# Editing a minibinder against a Streptomyces carrier domain-containing protein

Target, a carrier domain-containing protein from Streptomyces: MIDADRVLFDGVTGAIRKAKQMNGDPGDYEITPASRLDADLAMDSLDHVAMLVAIEEEFGVIASDEDFALGSVTTVADVMDVVRRLTDVPRH

Starting binder: MSLEELARELKRRHPDITVYAQRGRETPMQPDEVDGDIRFKLLRSRSGAYYLLANLGVIKVAVRFDREEDKERIRRDLRDLLRRVQ

Structure prediction before any mutation:
């Protein structure tokens, strides 16, 4: 069974790994929805920007700095919530 | 010069930008361009906005701006200011 949360998690973690790889820290680390971006994944401001761009590419969405509100998006689950909101918006 | 002062001065010179500045881990970011010890990379959002990333050891700066023609002036100003951060 493939459900929307599994697909979303896989896409978000893929984007995070791509961002970290771009900024020189590809790391072989476990990522879970509870993982903290700064504390557990050691993401800095460059990682956050690269993640934003990678997410746009992965999910075909347009995101802004405010969607990712640096400092208020703290876990992988929080990122998943942002992406969920961005993909729920009707395009008509 | 502090990182906060750098961000304020860059914003003063370019009122329409957003600056994210932080000290972080020293990482070997793969650059598009290098100027001395400063590594630069340019990313483009699907919105059309640009993000100029600058890495100087532990100093990390990202600048969001809207027009490609502003890139070189922003890069030059950022380079000059980064050389003054302790």
């Amino acid at each position: 069974m493939i459900d929307a949360d599994r697909v979303l998690f896989d896409g978000v973690t893929g984007a995070i790994r791509k961002a970290k790889q771009m900024n020189g820290d590809p790391g072989d680390y476990e990522i879970t929805p509870a993982s903290r971006l700064d504390a557990d994944l050691a993401m800095d401001s460059l990682d956050h920007v690269a993640m934003l761009v990678a997410i746009e590419e992965e999910f075909g969405v347009i995101a802004s700095d405010e969607d990712f509100a640096l400092g208020s998006v703290t876990t992988v689950a929080d990122v998943m919530d942002v992406v969920r909101r961005l993909t729920d918006v009707p395009r008509h | 010069m502090s990182l906060e002062e750098l961000a304020r001065e860059l914003k003063r010179r370019h009122p329409d930008i957003t600056v994210y500045a932080q000290r972080g881990r020293e990482t070997p970011m793969q650059p598009d361009e290098v100027d001395g010890d400063i590594r630069f990379k340019l990313l483009r959002s699907r919105s059309g906005a640009y993000y100029l990333l600058a890495n100087l050891g532990v100093i990390k700066v990202a600048v969001r701006f809207d027009r490609e023609e502003d890139k070189e002036r922003i890069r030059r100003d950022l380079r000059d200011l980064l050389r003054r951060v302790q």

Every structure and binding outcome here is a computer prediction, and none comes from a laboratory measurement.

## The third strand and nearby loops

The first mutant carries Leu43→Tyr on the binder's third strand, and the modelled interaction gets much weaker. Leucine rests against the target's Met22, Ala50 and Val53. Tyrosine keeps those contacts and adds a hydrogen bond to target Asn23, but the binder's Thr27 and Ser45 lose theirs to the Asn23 backbone and Glu56, respectively. The ring may be too bulky for this hydrophobic patch, nudging its neighbours out of place.

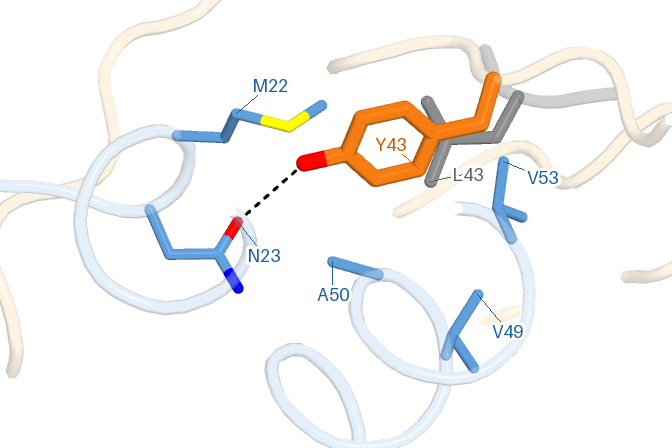
Leu43→Tyr beside target Met22, Asn23, Val49, Ala50 and Val53, with the old side chain gray, the new one orange and target residues blue. In every panel, a dashed line is a polar contact in that particular model; only those that persist from model to model count as bonds in the text.

Pairing Arg25→Glu with Leu43→Phe is predicted to be very damaging. The binder no longer settles into a reliable position, so its new contacts are unknown. Glutamate puts a negative charge where a loop arginine formed a salt bridge with target Asp25, and phenylalanine again brings a ring to position 43. Either could be responsible.

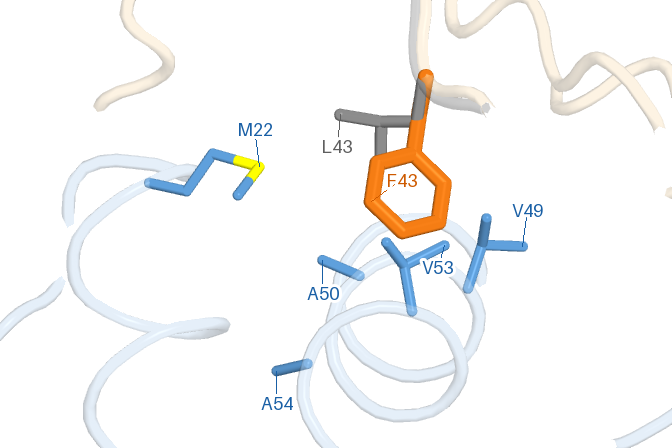
Leu43→Phe, laid onto the earlier design's pose, near target Met22, Val49, Ala50, Val53 and Ala54.

Met29→Pro is predicted to be harmless, with no clear gain. This loop methionine only grazes the target's Met22, Asn23 and Leu46, and proline makes no lasting contact, so there seems to be little to lose. The starting design remains the parent sequence.

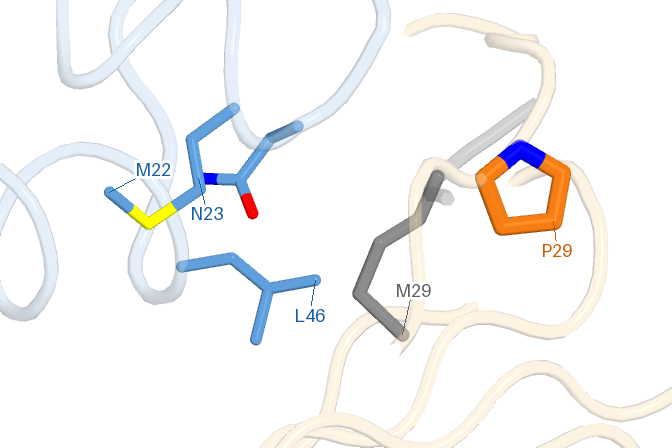
Met29→Pro near target Met22, Asn23 and Leu46.

With Thr27→Val and Ser45→Glu together, the binder underperforms badly in silico and has no dependable placement. Both edits remove a hydroxyl from a residue that hydrogen-bonds to the target: Thr27 to the Asn23 backbone, Ser45 to Glu56. The new glutamate may also repel Glu56, though the effects cannot be separated.

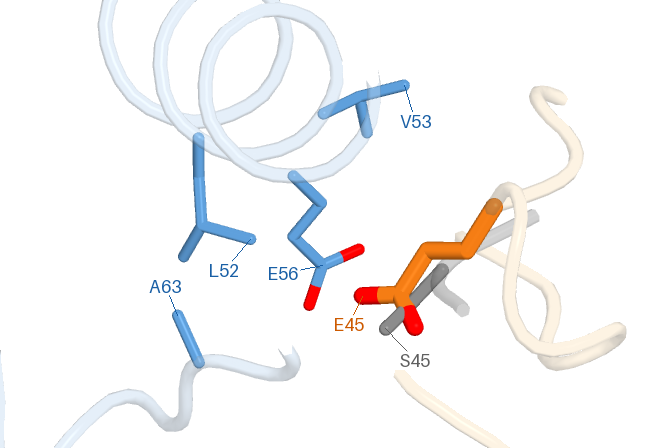
Ser45→Glu among target Leu52, Val53, Glu56 and Ala63.

## Around the target's Asp65 and Leu46

Arg64→Lys, on the binder's fifth strand, leaves the modelled interaction essentially unchanged. Arginine hardly reaches target Asp65, whereas lysine lies against it and forms a salt bridge. Exposed ion pairs often gain little over contact with water, which may be why this one brings no clear benefit. The edit is not kept.

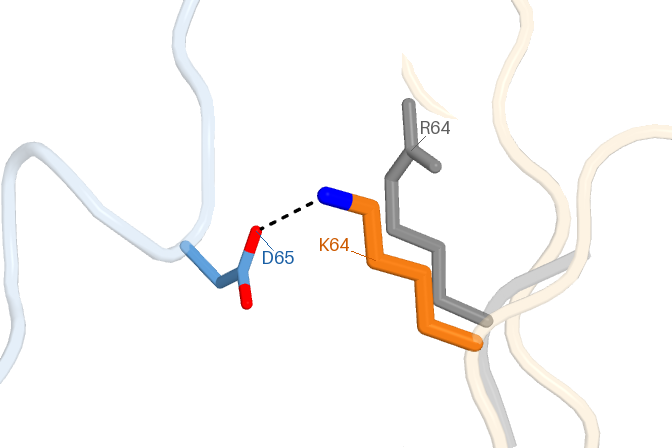
Arg64→Lys beside target Asp65.

The combination of Met29→Ser and Asn55→Leu is expected to reduce affinity sharply, and the binder's position becomes uncertain. Both original residues only skim the target, with Asn55 reaching from the fourth strand toward target Leu46. Such light contacts do not explain so large a loss.

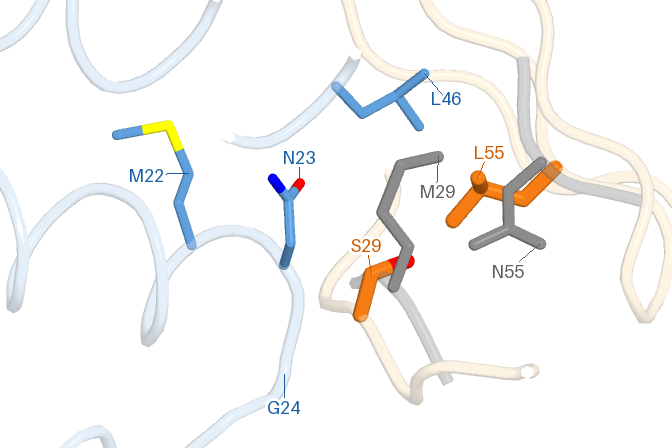
Met29→Ser and Asn55→Leu near target Met22, Asn23, Gly24 and Leu46.

Next come Thr18→Asp and Arg64→Glu, and the modelled interaction gets weaker. Thr18, on the first strand, and Arg64 both sit at the fringe of target Asp65. Their replacements bring negative charges close to that acid, so repulsion is a plausible cause. The binder's Ser45 also loses its hydrogen bond to target Glu56.

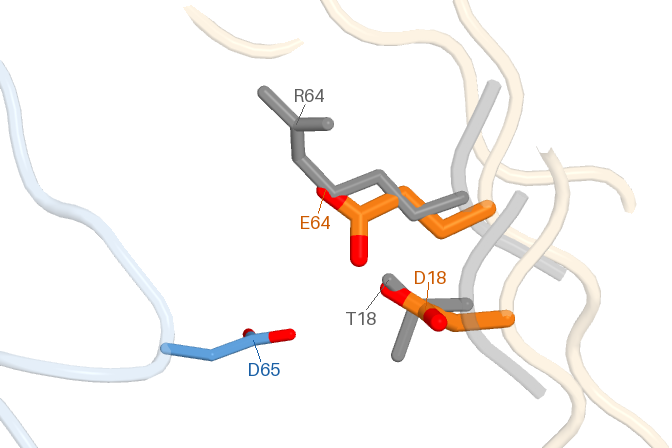
Thr18→Asp and Arg64→Glu beside target Asp65.

## The loop facing the target's Glu56

Ser47→Lys is predicted to be very harmful. The loop serine makes only glancing contact with the target's Glu56 and Ile62. A lysine near a glutamate might look attractive, but this mutant yields no trustworthy binding geometry. The contacts offer no explanation, although the loop may need a small residue here.

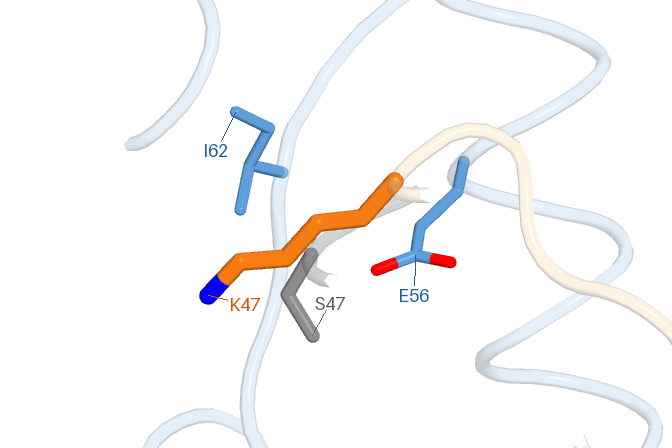
Ser47→Lys near target Glu56 and Ile62.

A mutant with Arg25→Glu and Arg46→Lys underperforms the parent sequence in silico. Glu25 makes no stable contact, giving up the salt bridge to target Asp25. Lys46 keeps the backbone hydrogen bond to target Glu56 and lies along Glu56 and Glu57, but loses arginine's contact with Gly60 and its hydrogen bond to the Val61 backbone. Either loss could matter, and a new salt bridge from binder Lys60 to target Asp44 does not compensate.

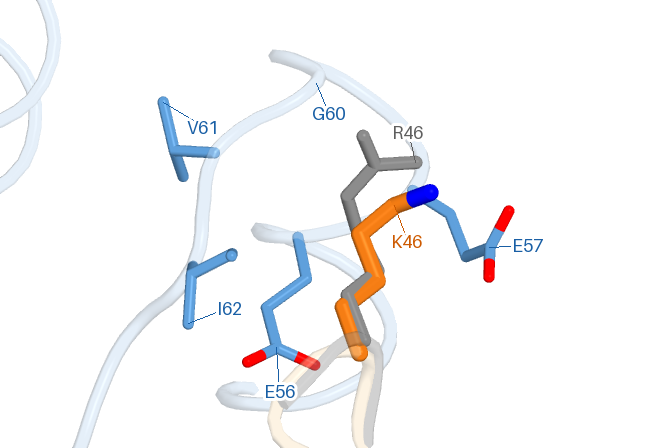
Arg46→Lys near target Glu56, Glu57, Gly60, Val61 and Ile62.

## The fourth and fifth strands

When Arg25→Val joins Tyr51→Asn, the modelled interaction gets far weaker. Valine drops the salt bridge to target Asp25. On the fourth strand, Tyr51 both leans on target Val49 and hydrogen-bonds to Asp65, while the shorter asparagine manages only the Val49 contact. The binder's Thr27 and Ser45 lose their hydrogen bonds too, suggesting a wider disturbance.

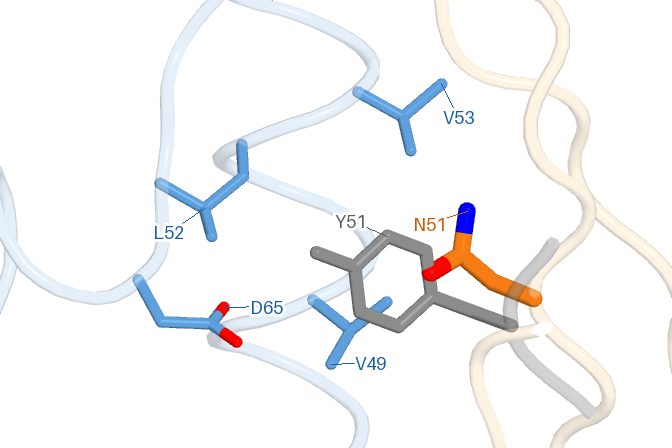
Tyr51→Asn near target Val49, Leu52, Val53 and Asp65.

Tyr51→Val alone is expected to reduce affinity greatly, leaving no convincing arrangement of the complex. Valine is hydrophobic and suits a strand, but it lacks tyrosine's broad ring and hydroxyl. Together with the asparagine mutant, this suggests that position 51 needs size and reach.

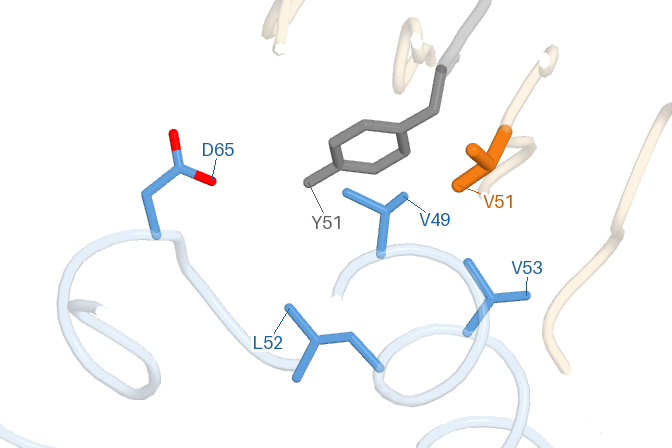
Tyr51→Val near target Val49, Leu52, Val53 and Asp65.

Ala54→Trp with Lys60→Asn underperforms by a wide margin in silico. Locally little changes: position 54 still just brushes target Leu46, and position 60 still rests on it. Elsewhere, binder Gln22 loses its contact with target Asp44 and a hydrogen bond to target Ser45, and binder Thr27 lets go of the Asn23 backbone. The edits may shift how the sheet sits, though neither can be singled out.

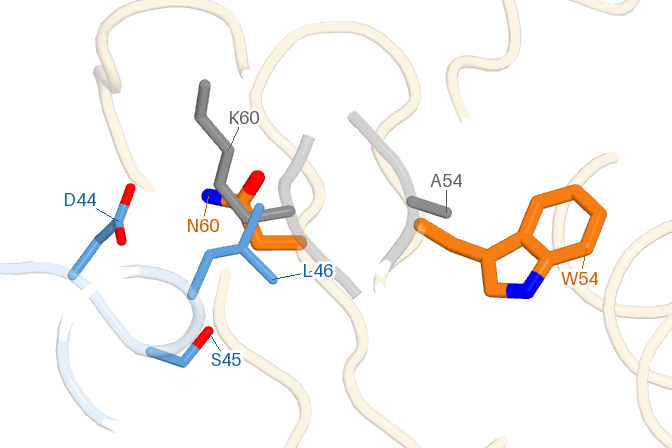
Ala54→Trp and Lys60→Asn near target Asp44, Ser45 and Leu46.

## Basic side chains across the interface

Lys41→Arg combined with Arg64→Lys is predicted to be advantageous, and this mutant becomes the parent sequence. Arg41, on the third strand, lies against target Met22 as lysine did, and Lys64 again forms a salt bridge with Asp65. The binder's loop also gains contacts, with Thr27 meeting target Asp25, Met29 meeting Asn23 and Gln30 meeting Met22. Since Arg64→Lys alone made little difference, the gain probably depends on Arg41, by itself or together with Lys64.

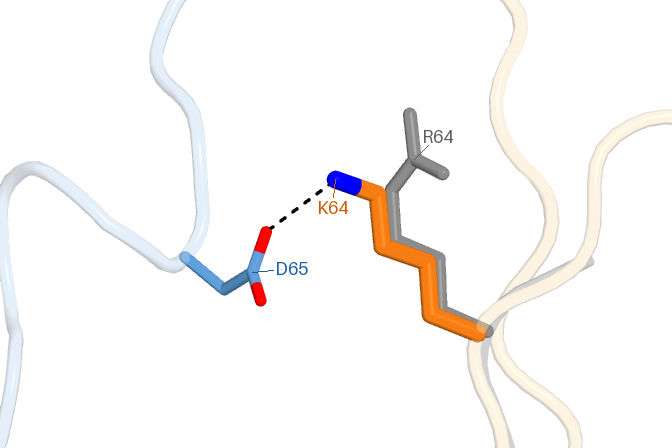
Arg64→Lys next to target Asp65.

In this new parent sequence, Arg46→Gly is predicted to be harmful. The backbone hydrogen bond to target Glu56 survives, but the packing against Glu56 and Gly60 and the hydrogen bond to the Val61 backbone all go. Lysine also lacked the Gly60 and Val61 contacts, so arginine's long side chain and hydrogen-bonding tip appear to matter.

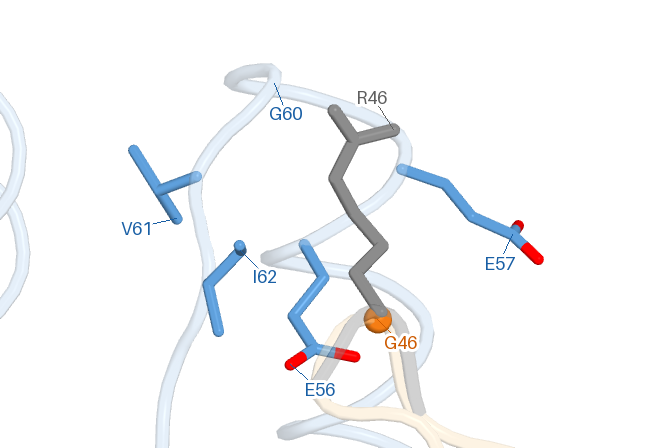
Arg46→Gly near target Glu56, Glu57, Gly60, Val61 and Ile62.

## The first strand and its surroundings

Ala21→Val plus Lys64→Glu makes the modelled interaction much weaker. Alanine, on the first strand, is just within reach of target Ser45, and valine holds no contact. Glu64 replaces the salt bridge to target Asp65 with a pairing of like charges. The interface rearranges, with some new contacts forming while binder Arg25 loses its salt bridge to target Asp25. Repulsion would fit both Glu64 mutants, although each carries another edit.

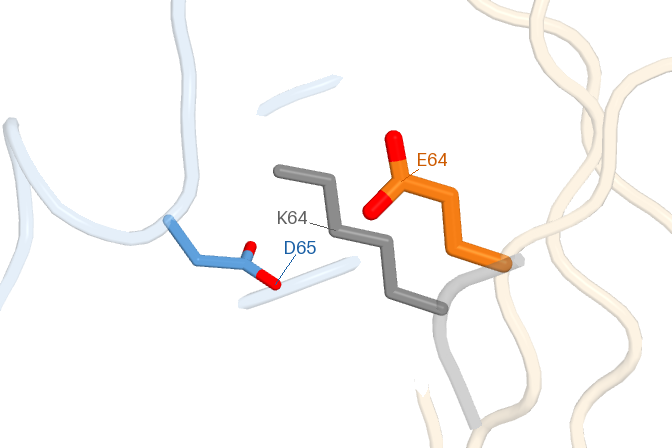
Lys64→Glu beside target Asp65.

Gln22→Asp is expected to enhance affinity, and it is carried forward. Like glutamine, aspartate touches target Asp44 and hydrogen-bonds to both the backbone and side chain of target Ser45, and it now also sits snugly against that serine. A short, charged acceptor may hold these bonds more firmly, despite the acidic Asp44 nearby.

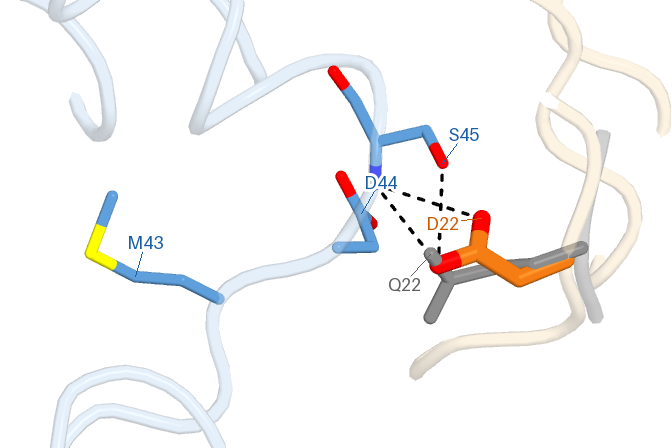
Gln22→Asp near target Met43, Asp44 and Ser45.

## What this target wants from a binder

The best design overall carries Gln22→Asp, Lys41→Arg and Arg64→Lys. It far outperforms the starting binder in silico, and its interface is predicted with confidence.

Final binder: MSLEELARELKRRHPDITVYADRGRETPMQPDEVDGDIRFRLLRSRSGAYYLLANLGVIKVAVKFDREEDKERIRRDLRDLLRRVQ

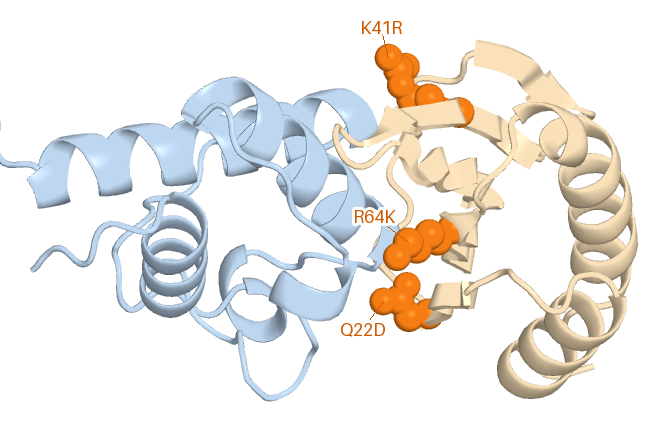
The final complex, with the target pale blue, the binder pale orange and side chains that differ from the start as orange spheres.

At the centre, the predictions favor hydrophobic side chains of the right size. The binder's Leu43 covers target Met22, Ala50 and Val53, Tyr51 covers Val49, and the unedited Leu53 spans Leu46 and Val49. Tyr51 no longer hydrogen-bonds to target Asp65 in the final model, so its ring may be its main contribution.

Around that centre, they favor well-placed polar groups: Asp22 at the target's Ser45, Thr27 at the Asn23 backbone, the binder's Ser45 at Glu56, and the unedited Tyr20 at Asp65. Arginine is preferred at binder position 46, reaching the target's Val61 backbone, and probably at 41, against Met22. The binder's Arg25, Lys60 and Lys64 pair with target Asp25, Asp44 and Asp65, respectively, although none is shown to be helpful by itself.

The predictions argue against an aromatic ring at binder position 43, a short side chain at 51, and lysine at 47. Acids facing the target's Asp25, Glu56 or Asp65 also look risky, though all were tried alongside other edits. Asp22 shows that a negative charge can still be favored on this acidic surface when it has hydrogen-bond donors to meet.